Swapping residues in a minibinder against a MobA-like NTP transferase domain-containing protein

Target, from Comamonadaceae: MILLPTVIVLAAGKGERFIASGAHEDKLNADLCGRRVRDHVLAAVHASGLPFHTVEREHIQHLANPGMADSIACGIQATLSAKGWLILPADLPLIQPQTLHKVAEALAAHSIVVPYYRGKKGHPVGFQASFKDALVQLRGDEGARSVVAAHTYLALEVEDQGVVCDVDTLELLEEARAHMQNPHFQLGRTR

Starting binder: EIYYSFGYLARKVLSKEDFEKMIKNAYDVFFEEGPEGLFELFFEIMKDLEKAKKFIKENREDFKEYFKKVLGASDEEADKKLDKLIQ

Predicted starting complex, target first:
């Protein structure tokens, strides 16, 4: 029986680097081939066969200066009954649903799973349910790095470039657009 | 507050083999037809249109959430699309 971890979609970020690169709108709402960046990520989640929860800014706006780790903790708190978690930023519009499934499958045998594309560390990072207390207590800007660094994890090599292609700037958004229009286009992050 | 994905809902009615086929093909469908193309993929894999429509009807609110949260449809647009799918 496959355990079905819950995907925590992190959609609470302000996209400060994206705005600093010249953008006039929030990166998660930016248009990418007729759909919002975040909508591409949610589509992959829907196709993956995994349950999910999306962390929006309103869920953490009561906190003074909330960071990525605060968003993760918020998502874990909202899903305490989950059988494990995949932590997925909403700014990875090229992520494939089969990658989410592969990370979820590997959690059956590995307590933490980190996908890699050609040696580059990516998303989503998977955690078994035993990490509940560590994840729910996360605060600040560093995401779950401290938990991953303190434990053995499976480095899961995948063929999905989307695991490393977060769209932090207008240039990165345009590279994602070019890739969607021509899948042979090499993304700068994957070199 | 755990929401159900399209694939999570589809696995309730698909055999293990058909579900794995759906996941395997989802990238190409997404790239070529967009997120709403997942309904077309689902219909193709089911090969039983009446059973597929019945399943969507029985799980209407979950599929409506998919249209609203993934595709950005209004409540009214989602209802209209679902009505068309199950007619």
């Amino acid at each position: 029986m496959i355990l079905l971890p819950t995907v925590i979609v992190l959609a609470a970020g302000k996209g400060e680097r994206f705005i600093a690169s010249g953008a006039h709108e929030d990166k998660l709402n930016a248009d990418l081939c007729g759909r919002r960046v975040r909508d591409h990520v949610l589509a992959a989640v829907h196709a993956s066969g995994l349950p999910f929860h999306t962390v929006e800014r309103e869920h953490i706006q009561h906190l003074a200066n909330p960071g990525m780790a605060d968003s993760i903790a918020c998502g874990i708190q909202a899903t305490l009954s989950a059988k494990g978690w995949l932590i997925l930023p909403a700014d990875l519009p090229l992520i494939q649903p089969q990658t989410l499934h592969k990370v979820a499958e590997a959690l059956a045998a590995h307590s933490i799973v980190v996908p890699y594309y050609r040696g580059k560390k990516g998303h989503p990072v998977g955690f078994q349910a035993s990490f509940k207390d560590a994840l729910v207590q996360l605060r600040g800007d560093e995401g779950a790095r401290s938990v991953v660094a303190a434990h053995t994890y499976l480095a899961l090599e995948v063929e999905d470039q989307g695991v490393v292609c977060d769209v932090d700037t207008l240039e990165l958004l345009e590279e994602a657009r070019a890739h969607m229009q021509n899948p042979h286009f090499q993304l700068g992050r994957t070199r | 507050e755990i929401y159900y994905s399209f694939g999570y809902l589809a696995r309730k009615v698909l055999s293990k083999e058909d579900f794995e086929k759906m996941i395997k093909n989802a990238y190409d469908v997404f790239f070529e037809e967009g997120p709403e193309g997942l309904f077309e993929l689902f219909f193709e894999i089911m090969k039983d249109l009446e059973k597929a429509k019945k399943f969507i009807k029985e799980n209407r609110e979950d599929f409506k959430e998919y249209f609203k949260k993934v595709l950005g449809a209004s409540d009214e647009e989602a209802d209209k699309k679902l009505d068309k799918l199950i007619q």

All structures and binding outcomes here were computed, and none has been checked by experiment.

Round 1. The binder's Phe6 went to Lys, Phe19 to Gln and Leu38 to Ser. Modelled with the target, the variant was seemingly a weaker binder than the starting template, and its position was uncertain. Phe19 had rested against target Gly49, Phe6 had grazed target His46, and Leu38 had no consistent partner. Making three hydrophobic residues polar may have harmed the interface or the binder's own helical packing.

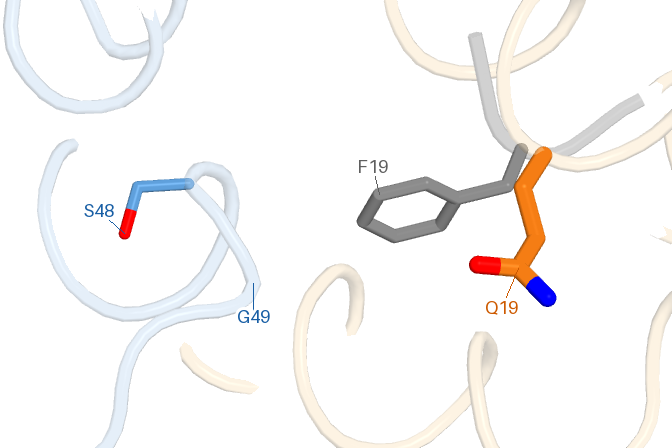
Phe19 to Gln, overlaid on the template's pose near Ser48 and Gly49, with the old side chain gray, the new one orange and target residues blue. The close-ups each come from a single predicted structure, whose polar contacts are dashed; the discussion ignores those that don't recur across predictions.

Round 2. Phe30 to Leu, in the binder's second helix, was expected to bind far more strongly and became the template. Phe had touched target Ala43, while Leu reached Pro97 as well. Binder Glu1 also gained a backbone hydrogen bond with target Ala78, and binder Ile23 met target Ser48. The smaller hydrophobic side chain perhaps let the helix settle better.

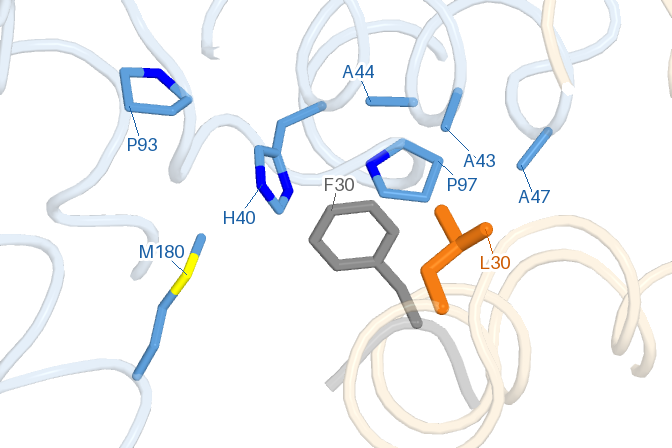
Phe30 to Leu, with target residues including Ala43 and Pro97.

Round 3. With Tyr4 to Ser, Ser5 to Val and Ala26 to Met, predicted recognition of the target was far poorer, and no reliable placement emerged. Ser5, in the N-terminal loop, had hydrogen-bonded to the backbone of target Leu50, which a Val side chain cannot do. Tyr4 and Ala26 had made only slight contacts, though their swaps may also have contributed.

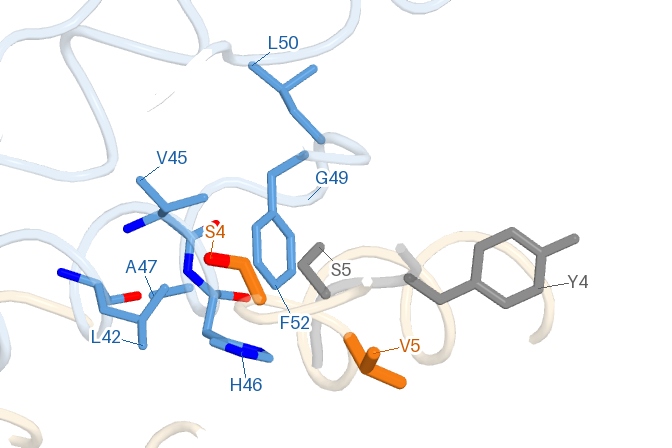
Ser5 to Val and Tyr4 to Ser, overlaid near target His46, Leu50 and Phe52.

Round 4. Glu1 to Asn, Tyr3 to Lys and Phe31 to Met gave computed binding superior to the template's, and all three were kept. Each retained its partners on the target: His53 and Ala78 for position 1, Phe52 for 3, and Met180 for 31. The hydrogen bonds at 1 and 3 used the binder's backbone, which may explain their tolerance of new side chains. Elsewhere, binder Glu20 gained a hydrogen bond to target His101 and binder Ala26 settled against target Pro97, which Leu30 left. No single swap could be credited.

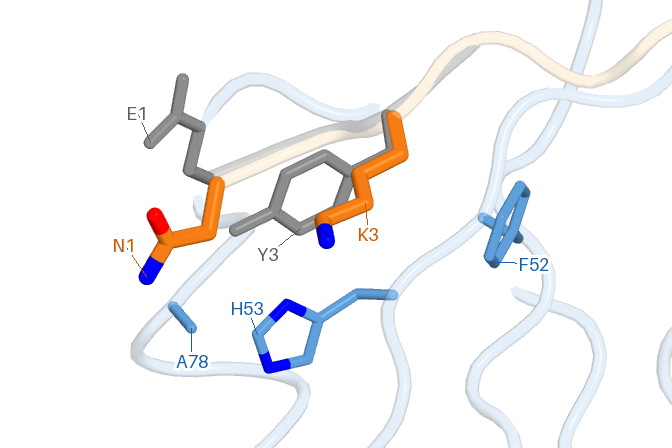
Glu1 to Asn and Tyr3 to Lys, beside target Phe52, His53 and Ala78.

Round 5. Asn1 to Thr, Lys3 to Leu and Phe19 to Asn made a seemingly much weaker binder in the model, with no dependable docking. The first two swaps altered the loop that had paired with the target's Phe52–His53 strand. The third removed a ring that had lain against target Gly49 and His101.

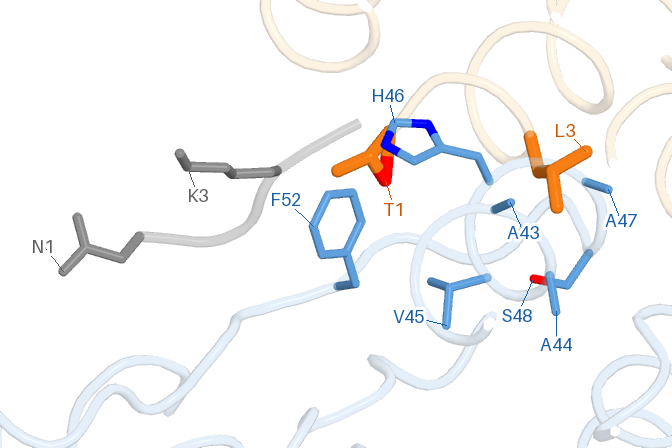
Lys3 to Leu and Asn1 to Thr, overlaid near target His46 and Phe52.

Round 6. Lys24 to Glu, in the second helix, was expected to bind far more weakly. Lys had no lasting target contact, and Glu only brushed target Gln98. Binder Arg11 gained contacts, but the N-terminal loop lost its hydrogen bonds to target Ala78 and Leu50. The charge reversal may have shifted the whole binder, although the local contacts did not show how.

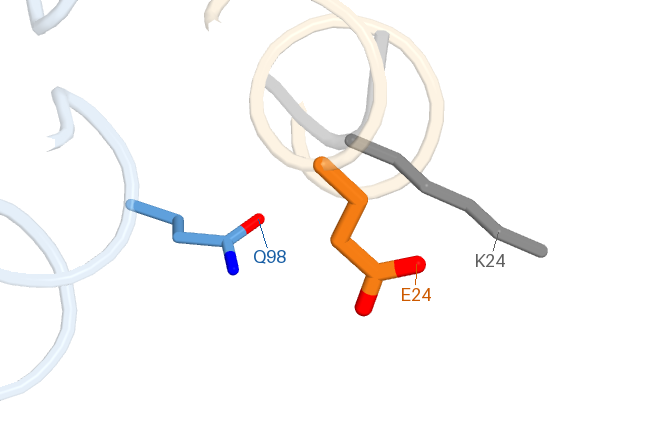
Lys24 to Glu, beside target Gln98.

Round 7. With Ile23 to Glu, predicted recognition fell far below the template's. Ile had nestled against target Ser48, Gln98 and His101. Glu kept only the last two, and binder Glu20 lost its hydrogen bond to His101. Partly burying a carboxylate in place of a hydrocarbon was probably costly.

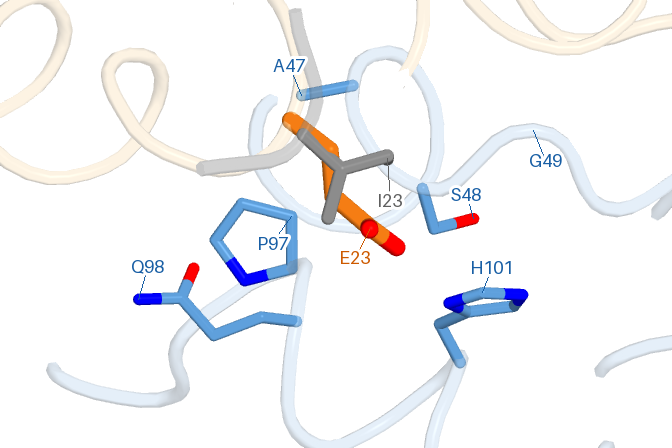
Ile23 to Glu, among target Ser48, Gln98 and His101.

Round 8. Ile2 to Leu, Arg11 to Leu and Leu30 to Glu gave far inferior computed binding and no trustworthy arrangement. Ile2 had fitted among target Thr6, Pro51, Thr79 and Ala82, where branching could matter. In the first helix, Leu could not replace Arg11's hydrogen bond to the backbone of target Gly49. Glu30 brought a charge to a position facing nonpolar target Ala43.

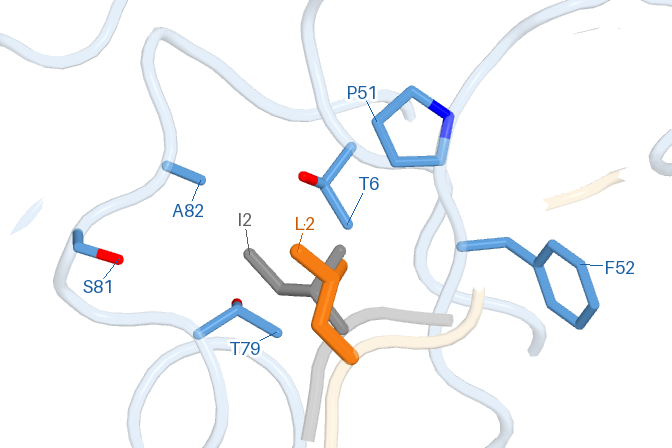
Ile2 to Leu, among target Thr6, Pro51, Thr79 and Ala82.

Round 9. Glu20 to Asn, also in the second helix, was modelled as a much weaker binder. Glu had hydrogen-bonded to target His101 despite sitting near the like charge of target Glu105, whereas the shorter Asn scarcely reached His101. Losing that bond apparently outweighed both the relief from repulsion and a new salt bridge between binder Glu36 and target Arg35.

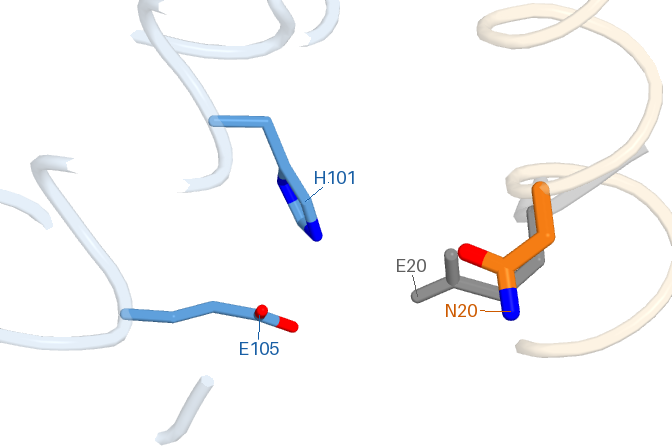
Glu20 to Asn, near target His101 and Glu105.

Round 10. Lys3 to Leu, this time alone, was expected to bind far more weakly. Lys had lain against target Phe52 and paired with its backbone, but Leu made no sustained target contact. Since Tyr had also served here, a long side chain with a polar tip may suit this loop. This swap could have been enough to account for round 5.

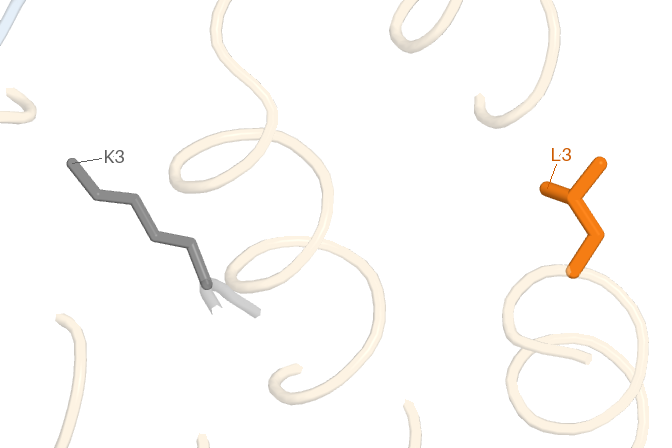
Lys3 to Leu, with the old binder laid onto the new pose and no target residue close enough to draw.

Round 11. With Tyr4 to Asn, Arg11 to Pro and Lys69 to Asn, predicted recognition was far poorer and the binder could not be placed with confidence. Pro could not reproduce Arg11's hold on target Leu4 and Gly49, and it tends to break helices. That made it the likeliest cause, as Tyr4 and Lys69 had only skimmed the target.

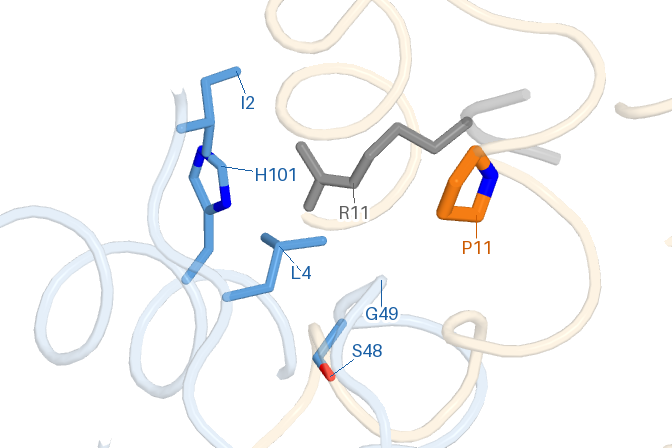
Arg11 to Pro, overlaid near target Leu4, Gly49 and His101.

Round 12. Glu20 to Lys, Leu30 to Lys and Tyr66 to Phe left computed binding far inferior. Lys20 lost the bond to target His101, while Phe66 stayed against target His46. Lys30 kept target Ala43, added His40 and Ala44, and hydrogen-bonded to the Pro93 backbone. Those extra contacts may not have repaid the cost of tucking a charge into a largely nonpolar spot.

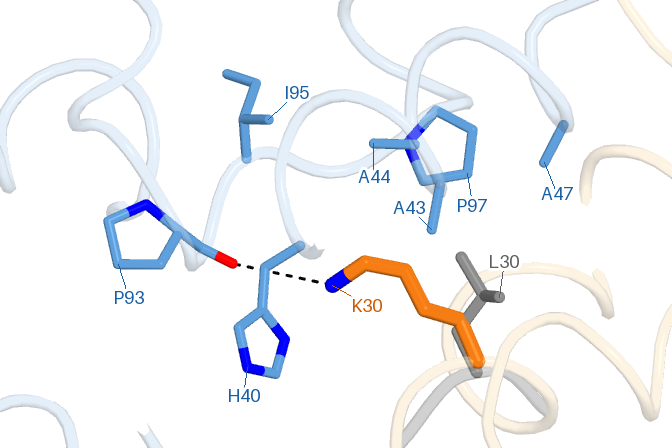
Leu30 to Lys, among target His40, Ala43, Ala44 and Pro93.

Round 13. Ile2 to Leu, Lys24 to Met and Val70 to Asn produced a seemingly far weaker binder, whose modelled position was unreliable. Val70, in the fourth helix, had covered target Leu42, Ala43 and His46, a patch probably ill suited to polar Asn. Ile2's branching and Lys24's charge went too, so the cause stayed open.

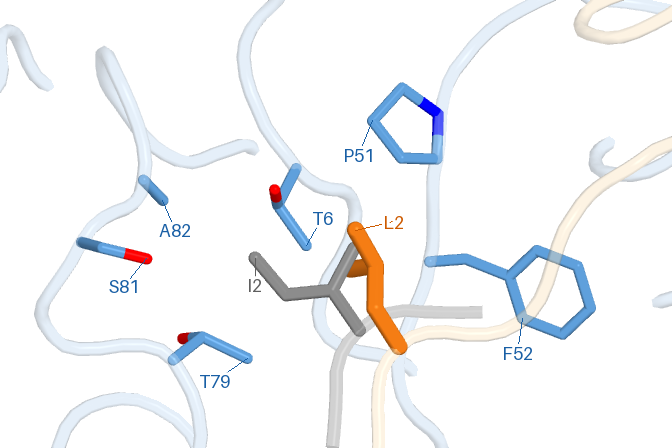
Ile2 to Leu, with target Thr6, Pro51 and Thr79 nearby.

Round 14. Ile2 to Phe, Ala26 to Gly and Tyr27 to Glu were together expected to weaken binding greatly, and no convincing complex formed. Phe may have crowded Ile2's niche. In the second helix, Ala26 had touched target Pro97, and Tyr27 both Gln96 and Pro97. Gly and Glu offered less nonpolar surface there, and Gly can loosen a helix.

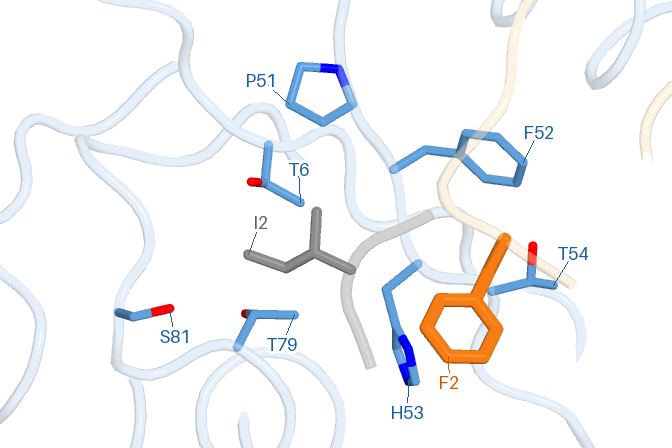
Ile2 to Phe, overlaid among target Thr6, Pro51 and Thr79.

Round 15. With Ile23 to Leu, Tyr27 to Met and Lys69 to Asn, predicted recognition improved, and this variant became the template. Leu23 added target Pro97 to Ile's partners, Met27 added target Leu94 to Tyr's, and Asn69 remained peripheral. Binder Arg11 took over from Glu20 in hydrogen-bonding to target His101. Broader hydrophobic coverage plausibly helped, though no swap was tested alone.

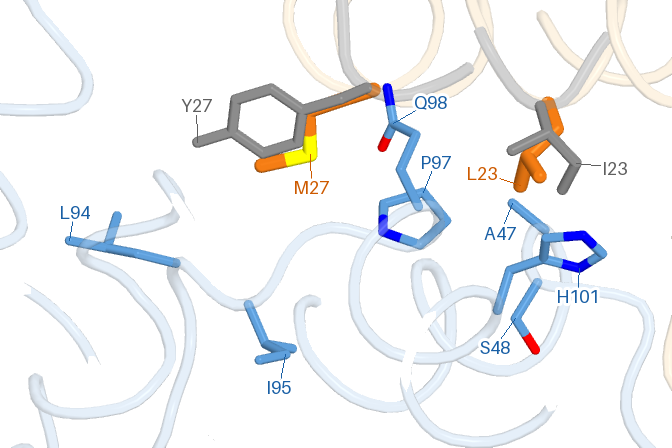
Ile23 to Leu and Tyr27 to Met, against target Leu94, Pro97 and Gln98.

Round 16. Asn1 to Tyr, Phe19 to Met and Val70 to Leu gave computed binding far inferior to the new template's. Tyr1 kept the backbone bond to target His53 and Leu70 kept Val's partners, but Met19 only grazed target Gly49. Binder Arg11 lost target His101, and binder Leu38 lost target Ala47. Removing the flat ring or adding bulk at 70 may have unseated the helices.

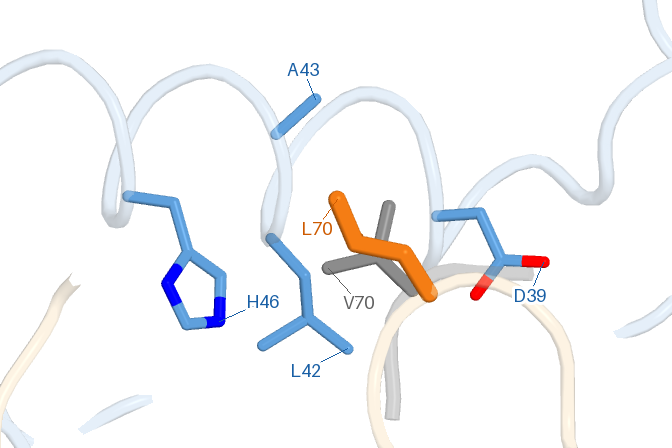
Val70 to Leu, facing target Leu42, Ala43 and His46.

Round 17. Phe6 to Arg, Met27 to Phe and Pro35 to Ala made a seemingly much weaker binder, with no settled position in the model. Phe6 had leaned on target His46, Met27 on target Leu94, Gln96 and Pro97, and Pro35, in the third helix, on target Arg35. Added charge, a stiffer side chain or altered helix geometry could each have been responsible.

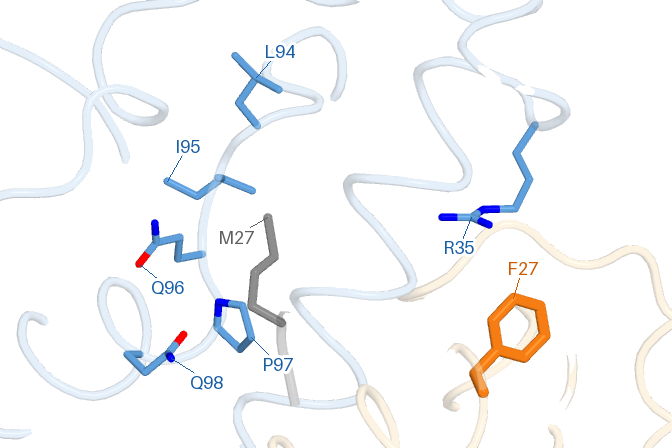
Met27 to Phe, overlaid near target Leu94, Gln96 and Pro97.

Round 18. Ser5 to Ala was expected to bind far more weakly, and its placement was doubtful. Ser had sat against target His46 and Phe52 and hydrogen-bonded to the Leu50 backbone. Ala lacks only the hydroxyl, so that bond probably anchored the loop, which also fits round 3.

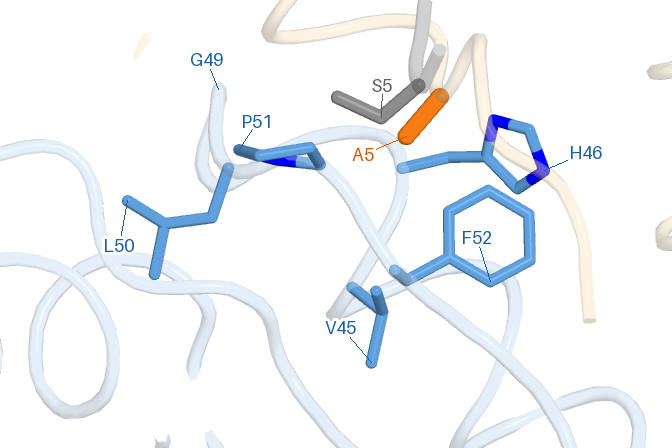
Ser5 to Ala, overlaid near target His46, Leu50 and Phe52.

The best design was the round 15 template, carrying the swaps from rounds 2, 4 and 15. It had a confidently modelled interface and was predicted to bind far better than the start.

Final binder: NIKYSFGYLARKVLSKEDFEKMLKNAMDVLMEEGPEGLFELFFEIMKDLEKAKKFIKENREDFKEYFKNVLGASDEEADKKLDKLIQ

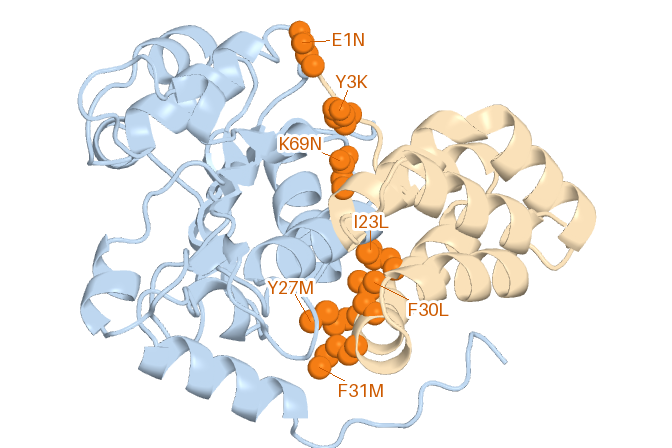
The final complex, with the target pale blue, the binder pale orange and side chains that differ from the start as orange spheres.

For this target, the predictions favored an N-terminal loop pairing its backbone with target Phe52 and His53, with Lys or Tyr at binder position 3 and a Ser5 hydroxyl for target Leu50. They also favored flexible hydrophobic side chains along the second helix: Leu30 against target Ala43 and, on grouped evidence, Leu23 and Met27 against target Leu94, Pro97 and their neighbors. Every template after round 4's swaps offered target His101 a hydrogen bond, from binder Glu20 or Arg11. The binder's Ile2, Phe6, Arg11, Phe19 and Val70 looked worth keeping, although they were only changed alongside other residues.

The clearest swaps to avoid, each predicted to be very costly alone, were Leu at 3, Ala at 5, Asn at 20, and Glu at 23 or 24. Charge at 30 and Pro in the first helix were also disfavored, with less certainty.